Designing a nanobody against a DUF2283 domain-containing protein

The target, from an Anaerolineae bacterium: MTPYTHDYHRDADILEVFFADEEATAAVHLTPDIVLHFRAEDGRAISLIFNNFSHLARPDEYGPRAFRLEAEQWPEPLRAVVWRILTSAPANEWLVISSYYPPRVRRAIPLAAVRPVHVPAAL

The starting nanobody: DVQLVESGGGLVQPGGSLRLSCAASESIVRRSAMAWYRQGPGEQRELVAVITSRANPYYADSVKGRFTISRDNAKNMVYLLMSNLRPEDTAVYYCNRGSDGPWGQGTQVTVSS

Modelled complex:
């Protein structure tokens, strides 16, 4: 059984990663450029879509490019299941989640990055 | 491989609407992003819109808010609803899985008073 496949549209710079061959019942924009499709009822990840993928995945001169997860904009009833998906297989095989603690902000800012092992394979 | 046939073009006045259709020969379109491109007279082919296999749409800035891409995977169809058409939208419109050929004959859209 193949765990997943992907489709990259070069002209649009859009990557779609397929985790399951089922219909999603929910979708959440993790960031403006990244959409997670999943089944809200059981928390099954269906697909992950990256707009601007080459930019998101390319390390800059300071290291791997991380981007802020805008969890405050996710529908509140879905936040817990989305976090569970992001921290579990298969989604955590594509995204690594971390935290940033700015000096003047009292709470952590959640960050994500595309795992480098997938960048050459996707392109 | 997959054959794609465009239809629905025609002559329309500025401000008018048209709906283009793209018929795919095989279900492979269900698992791929599909796109509409256009090529105006003497111009290079340009991307107009993309729809992912999960039906998330993306648009070029020049058409955003006026065009709507959609798909019907049960019928192996991709659509482009064009509204508020302008003379600069005049082009041959092509449906394709990517920027690589082969390209079909396309469907002509002419926006003229």
């Amino acid at each position: 059984m193949t765990p997943y496949t992907h489709d990259y549209h070069r002209d649009a710079d859009i990557l779609e990663v397929f985790f399951a061959d089922e219909e999603a019942t929910a979708a959440v924009h993790l960031t403006p450029d990244i959409v997670l499709h999943f089944r809200a009822e059981d928390g099954r990840a269906i697909s992950l879509i990256f707009n601007n993928f080459s930019h998101l995945a390319r390390p800059d001169e300071y290291g791997p490019r991380a981007f802020r997860l805008e969890a405050e904009q996710w529908p509140e009833p879905l936040r817990a299941v989305v976090w569970r998906i992001l921290t579990s297989a298969p989604a955590n095989e594509w995204l690594v989640i971390s935290s940033y603690y700015p000096p003047r902000v009292r709470r952590a800012i959640p960050l994500a990055a595309v795992r480098p092992v997938h960048v050459p394979a996707a392109l | 491989d997959v054959q794609l046939v465009e239809s629905g073009g025609g002559l329309v006045q500025p401000g008018g609407s048209l709906r283009l259709s793209c018929a795919a020969s095989e279900s492979i379109v269900r698992r791929s992003a599909m796109a509409w491109y256009r090529q105006g007279p003497g111009e290079q082919r340009e991307l107009v819109a993309v729809i992912t296999s999960r039906a998330n749409p993306y648009y070029a800035d020049s058409v955003k808010g006026r065009f709507t891409i959609s798909r019907d995977n049960a019928k192996n169809m991709v659509y482009l609803l064009m509204s508020n058409l302008r003379p600069e939208d005049t082009a041959v419109y092509y449906c394709n899985r990517g920027s690589d050929g082969p390209w079909g004959q396309g469907t002509q859209v002419t926006v003229s008073s």

The site is a stretch of target strands and the helical turn R10 to A12. It mixes acids (D7, D11, E16) with histidines (H9, H37) and hydrophobic residues (I14, F18, I49). The nanobody meets it with its CDR loops and framework residues Y37 and L47. Numbering runs sequentially along each chain, not by an antibody scheme.

All structures and changes in binding here are predictions, not measurements. Each step mutates the current lead, initially the starting nanobody, and is compared with it.

Q: What does S53K do in CDR2?

A: Predicted binding is greatly reduced. Binder S53 hydrogen-bonds to target E16 through both backbone and side chain, and rests against F18. With lysine, no reliable complex emerges. A positive charge near E16 looks attractive, but the long chain probably lacks room.

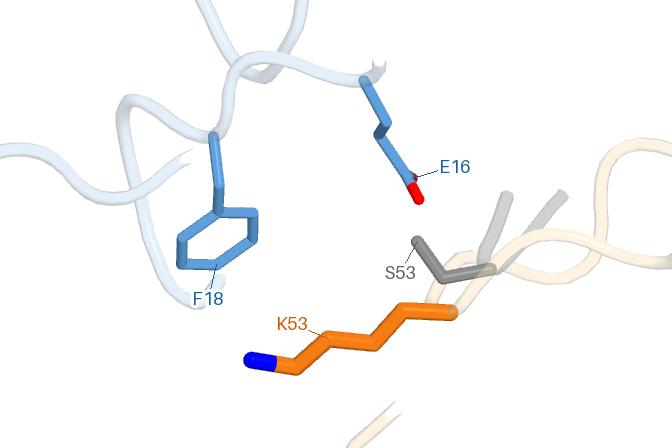
S53K beside target E16 and F18, with the old side chain gray, the new one orange and target residues blue. Throughout, dashed lines are the polar contacts of just the one model drawn; the text counts only contacts that most of the models share.

Q: And R54L, next door?

A: This is expected to be a much weaker binder. Binder R54 bonds through its backbone to target E16 and also reaches the backbone of A20. The variant's placement is uncertain. Leucine's side chain cannot hydrogen-bond, which may matter beside an acid.

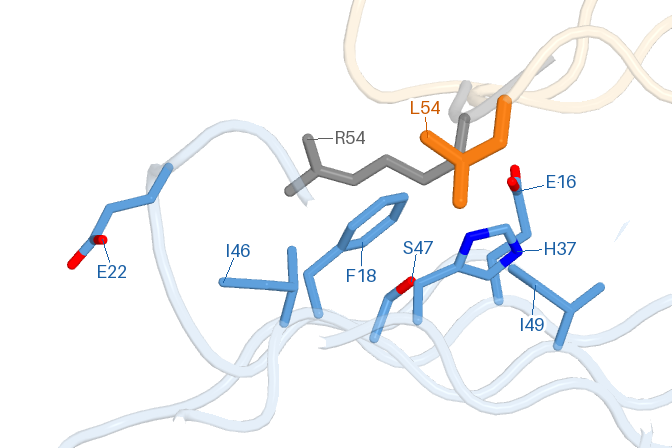
R54L with target E16, F18, H37 and their neighbors.

Q: What about T52N in CDR2 with S99R in CDR3?

A: Predicted affinity is far lower. Binder T52 lies against target I49, while S99 hydrogen-bonds to R10 and D11. Asparagine is a more polar partner for I49, and arginine could repel R10, but without a dependable model neither mutation can be singled out.

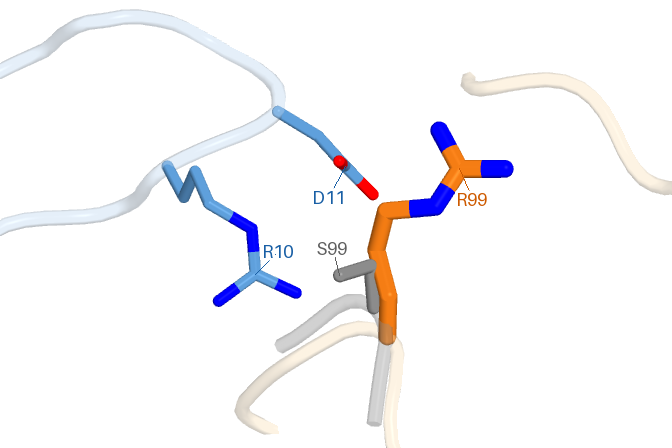
S99R, overlaid on the earlier design's pose, with target R10 and D11.

Q: How does N56K fare in CDR2?

A: It is a far poorer predicted binder. Binder N56 hydrogen-bonds to target H37 and touches I49. The lysine variant finds no convincing position, perhaps because a charge is unwelcome on this partly hydrophobic surface.

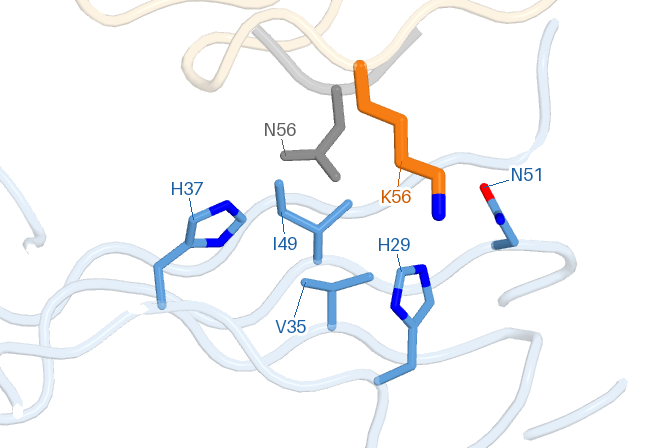
N56K among target H29, V35, H37, I49 and N51.

Q: Suppose R54S comes with S99V?

A: Predicted binding is reduced. Serine cannot match binder R54's reach to target A20, and valine lacks the hydroxyl that S99 offers near R10 and D11. The modelled complex is too uncertain to show which loss matters.

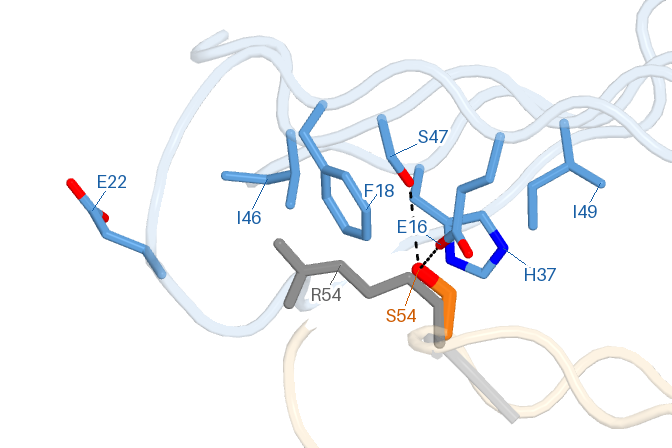
R54S near target E16, F18, H37 and S47.

Q: What if N56R is paired with S99R?

A: The pair is predicted to destabilize the complex. Small, neutral binder residues that bond to target H37, R10 and D11 become long and positive. Crowding or charge could be responsible, but there is no trustworthy pose to check.

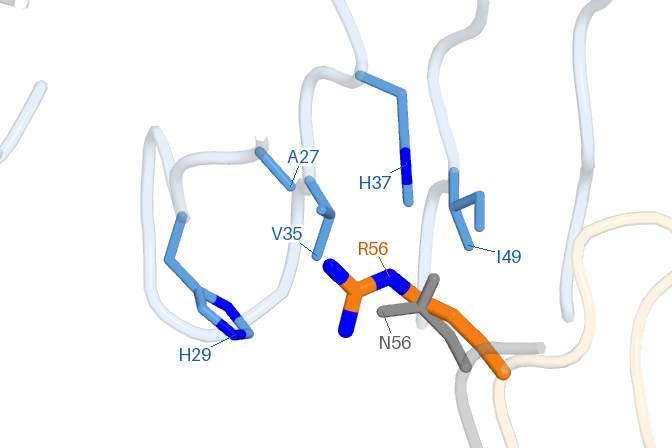
N56R with target A27, H29, V35, H37 and I49.

Q: How about T52V with R97E in CDR3?

A: Predicted affinity is much lower, with no well-defined complex. Valine keeps the shape of binder T52 against target I49. Glutamate, however, replaces R97's salt bridge to target D7 with a like charge. That makes R97E the likelier cause, though it is not tested alone.

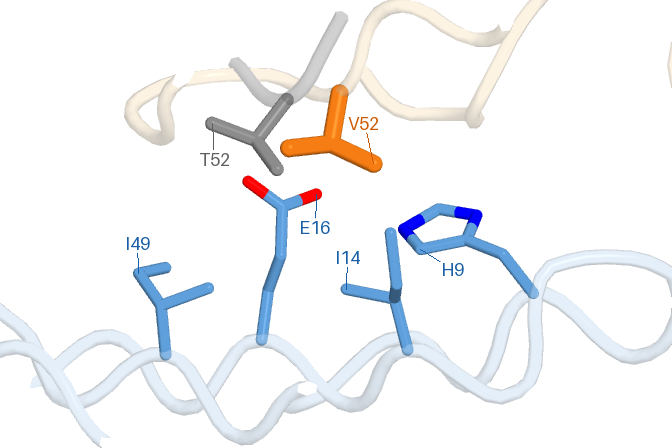
T52V with target H9, I14, E16 and I49.

Q: What does R54S do by itself?

A: Predicted binding is improved, and this becomes the current lead. Binder S54 gives up target A20 but keeps the backbone bond to E16, adds a side-chain bond to it and touches H37. Elsewhere, binder R30 gains a salt bridge to target D21 and R31 meets F18, while S99 loses its bond to R10. A short hydroxyl side chain seems to suit E16, and the earlier R54S pair's setback now points to S99V.

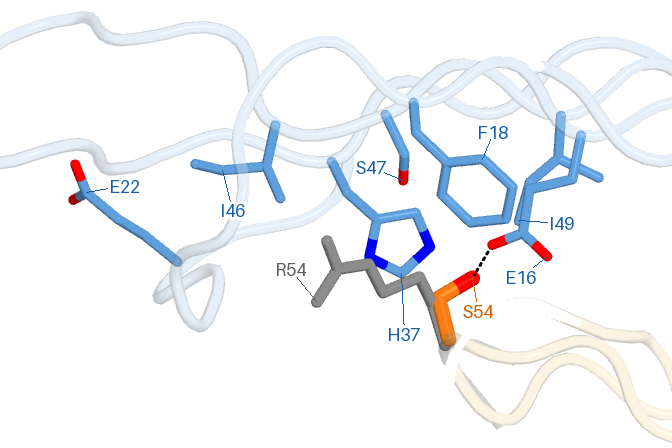
R54S with target E16, H37 and surrounding residues.

Q: What happens with A35V in CDR1?

A: The variant is expected to be a far weaker binder. Binder A35 sits against target H9, and with valine the docking becomes unreliable. The space probably fits a methyl group but not a branch.

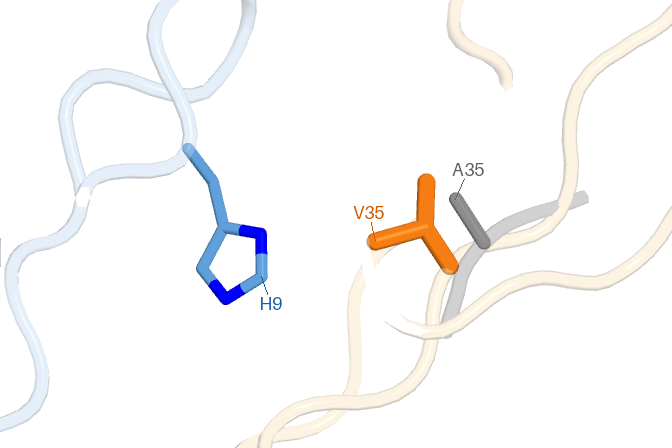
A35V next to target H9.

Q: And A33I in CDR1 together with N56M?

A: Predicted affinity is higher, and both mutations join the current lead. Binder I33 keeps its backbone bond to target D7 and spreads its contact from H9 to D7, I14 and E16, apparently filling space that alanine leaves empty. M56 trades the hydrogen bond to target H37 for packing and still covers I49. Binder S99 gains bonds to target H9 and the backbone of R10 and D11, while the R30 salt bridge and V50's contact with H9 drop out. This step alone cannot divide the credit.

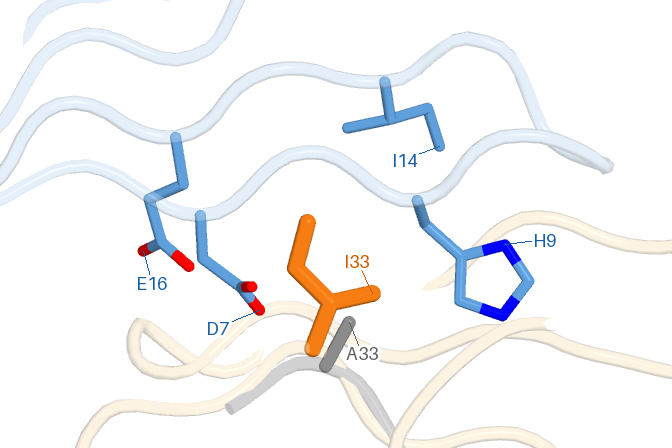
A33I with target D7, H9, I14 and E16.

Q: What about G98L in CDR3?

A: It is predicted to destabilize the complex severely. Binder G98 bonds to target H9 through its backbone, and the leucine variant has no settled placement. A side chain may collide with the target or distort the loop.

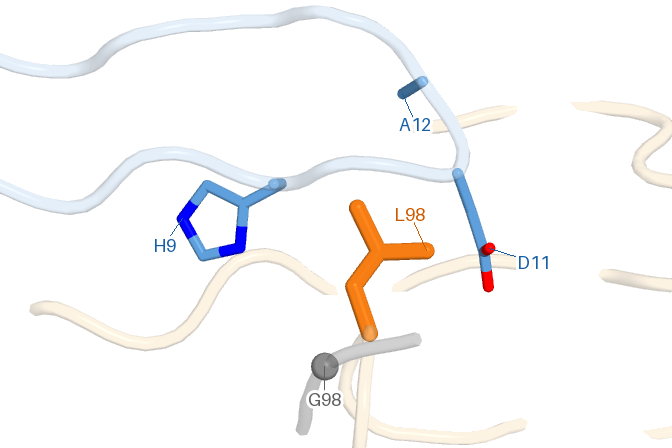
G98L near target H9, D11 and A12.

Q: What does S53G do?

A: This is a better predicted binder and becomes the current lead. Binder G53 loses the side-chain bond to target E16 but keeps the backbone one, and neighboring S54 gains a bond to target S47. Glycine may let the loop settle closer, consistent with lysine faring badly here.

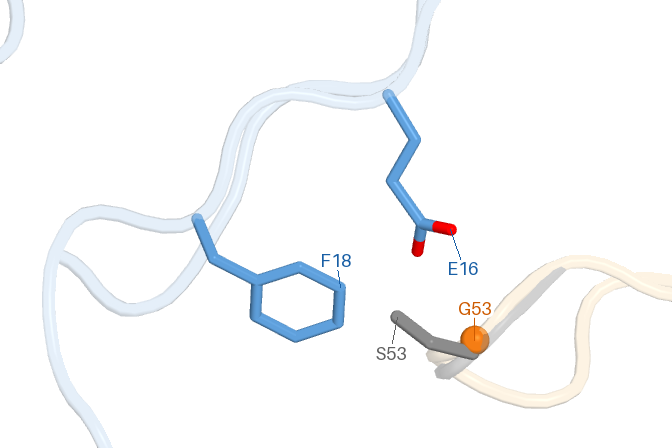
S53G beside target E16 and F18.

Q: How does R31F in CDR1 fare with A55G in CDR2?

A: Predicted binding is essentially unchanged, so the current lead stays. Binder R31 touches target F18, and phenylalanine extends that contact to P3 and D21. Position 55 has no lasting contact as alanine or glycine. The wider footprint brings no evident benefit.

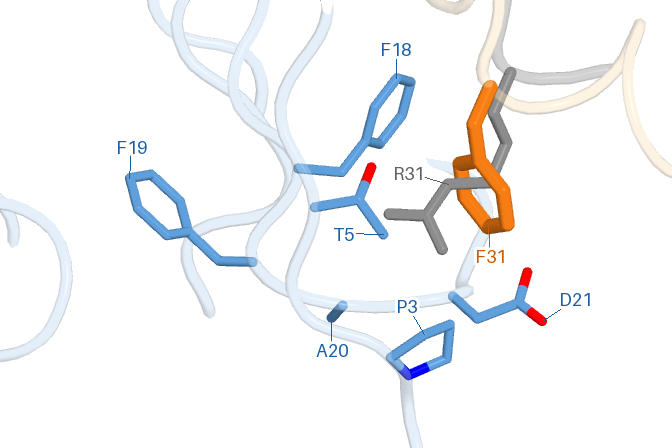
R31F with target P3, T5, F18 and D21.

Q: And R31F with the reversal M56N?

A: Predicted affinity is about the same, and neither mutation is kept. Binder F31 lies against target T5, F18 and D21. N56 regains its hydrogen bond to H37 in place of methionine's packing and still touches I49. The exchange looks even, unless the two mutations offset each other.

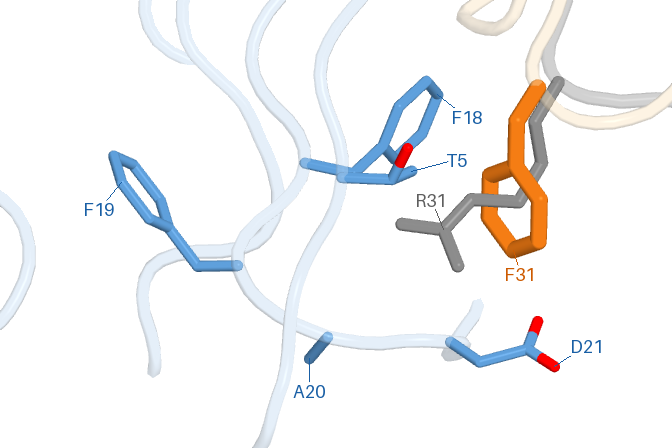
R31F beside target T5, F18 and D21.

Q: What happens with S54H?

A: It is expected to be a weaker binder. Binder H54 keeps serine's bonds to target E16 but loses S47 and H37, leaning on F18 and I46 instead, while M56 picks up V35. The ring seems too large for serine's niche. Of the residues tried here, the small polar one does best.

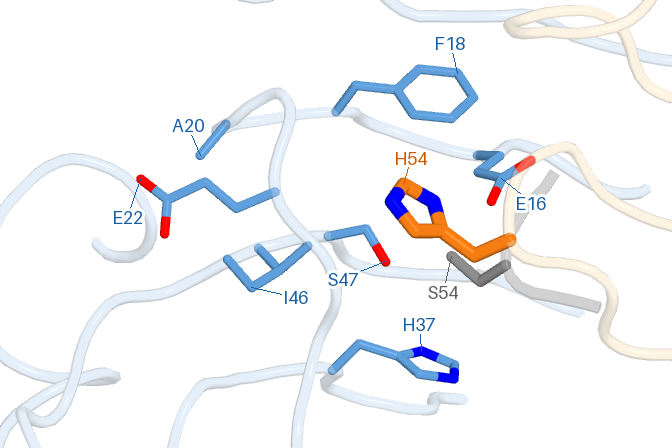
S54H with target E16, F18, H37, I46 and S47.

Q: What does R31F do alone?

A: Predicted binding is effectively unchanged, and R31 stays. Binder F31 again adds target T5 and D21 to the F18 contact, for no clear gain. This implies that A55G and M56N are also roughly neutral, and so that A33I probably supplies the improvement it shares with N56M.

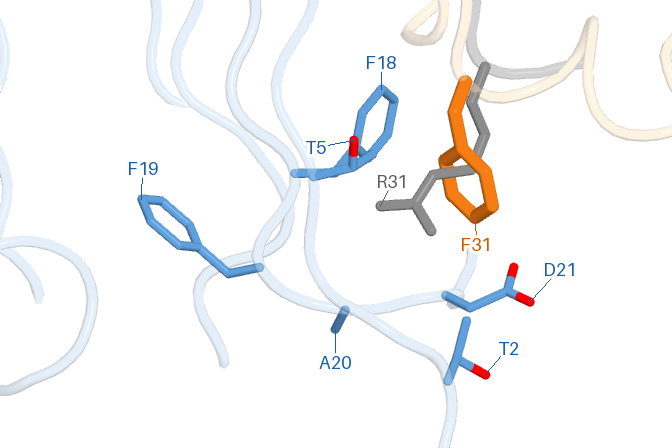
R31F near target T5 and F18 through D21.

Q: What if I33H comes with S99N?

A: Predicted affinity is far lower. Binder H33 adds a side-chain bond to target D7 and touches Y8, but leaves I14 and E16. N99 bonds to the backbone of target Y8 and R10, losing H9 and D11. Binder L47 and V50 now meet H9, while A35 loses it and T52 loses I49. The interface appears to shift, and either mutation could be responsible.

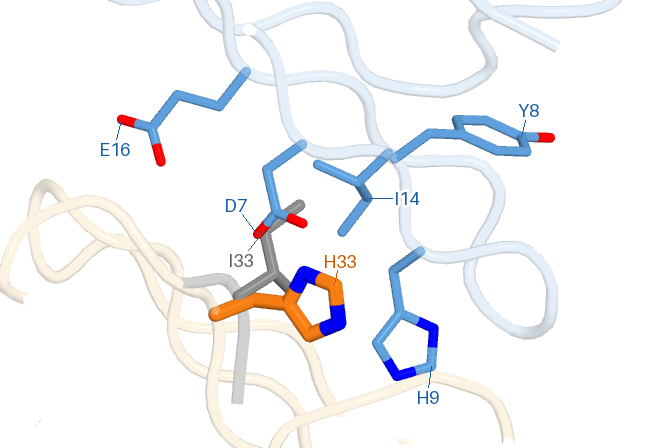
I33H with target D7, Y8, H9, I14 and E16.

Q: How does Y58K fare in CDR2?

A: Predicted binding is about unchanged, and Y58 is retained. Its ring covers target I14, I49 and N51. Lysine keeps I14, loses I49 and hydrogen-bonds to N51 and the backbone of A12, so polar contacts seem to compensate for lost packing.

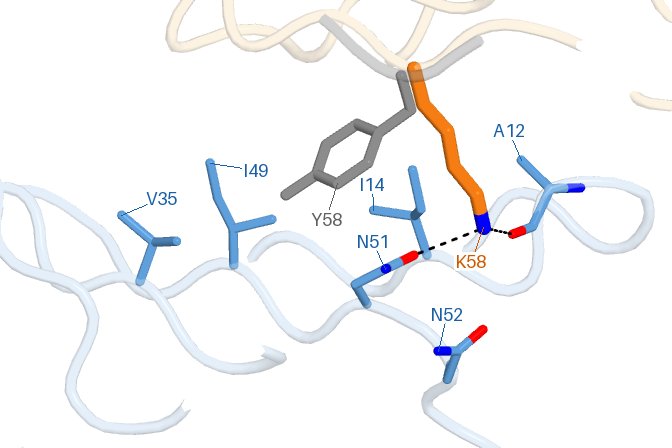
Y58K with target A12, I14, I49 and N51.

The best design overall carries A33I, S53G, R54S and N56M. It is expected to be a much stronger binder than the start, and its interface is modelled with confidence, including the intermittent salt bridge from binder R30 to target D21.

Its sequence: DVQLVESGGGLVQPGGSLRLSCAASESIVRRSIMAWYRQGPGEQRELVAVITGSAMPYYADSVKGRFTISRDNAKNMVYLLMSNLRPEDTAVYYCNRGSDGPWGQGTQVTVSS

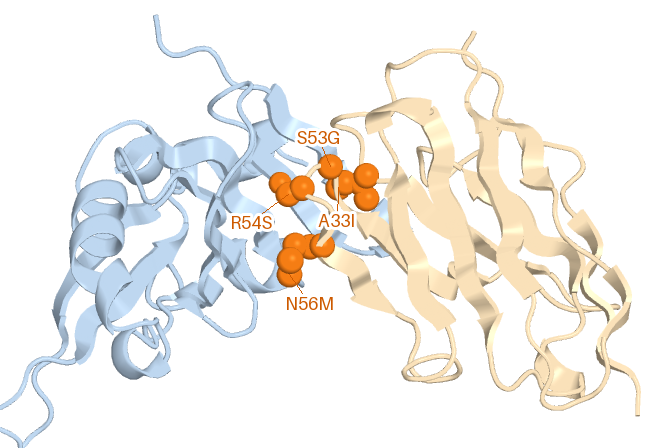
The whole final complex, with the target pale blue, the binder pale orange and side chains that differ from the start as orange spheres.

What, then, does this target want? The predictions favor isoleucine at binder position 33, lying across target H9 and I14, and a compact CDR2 turn: glycine at 53 and serine at 54, their backbones bonded to target E16 and the serine reaching S47. They favor keeping A35 and G98 small beside target H9. Binder S99, Y37 and D100 supply polar partners for target R10 and D11, and T52 rests on I49. Every variant replacing S99 or R97 fares worse, though always with a second mutation.

There is more latitude at binder position 56, where methionine or asparagine suits target H37 and I49, and at 31 and 58, where aromatic and basic residues perform alike. The predictions argue against added bulk at 35, 53 and 98, large side chains at 54, and positive charge at 56. Extra contacts alone do not ensure better predicted binding.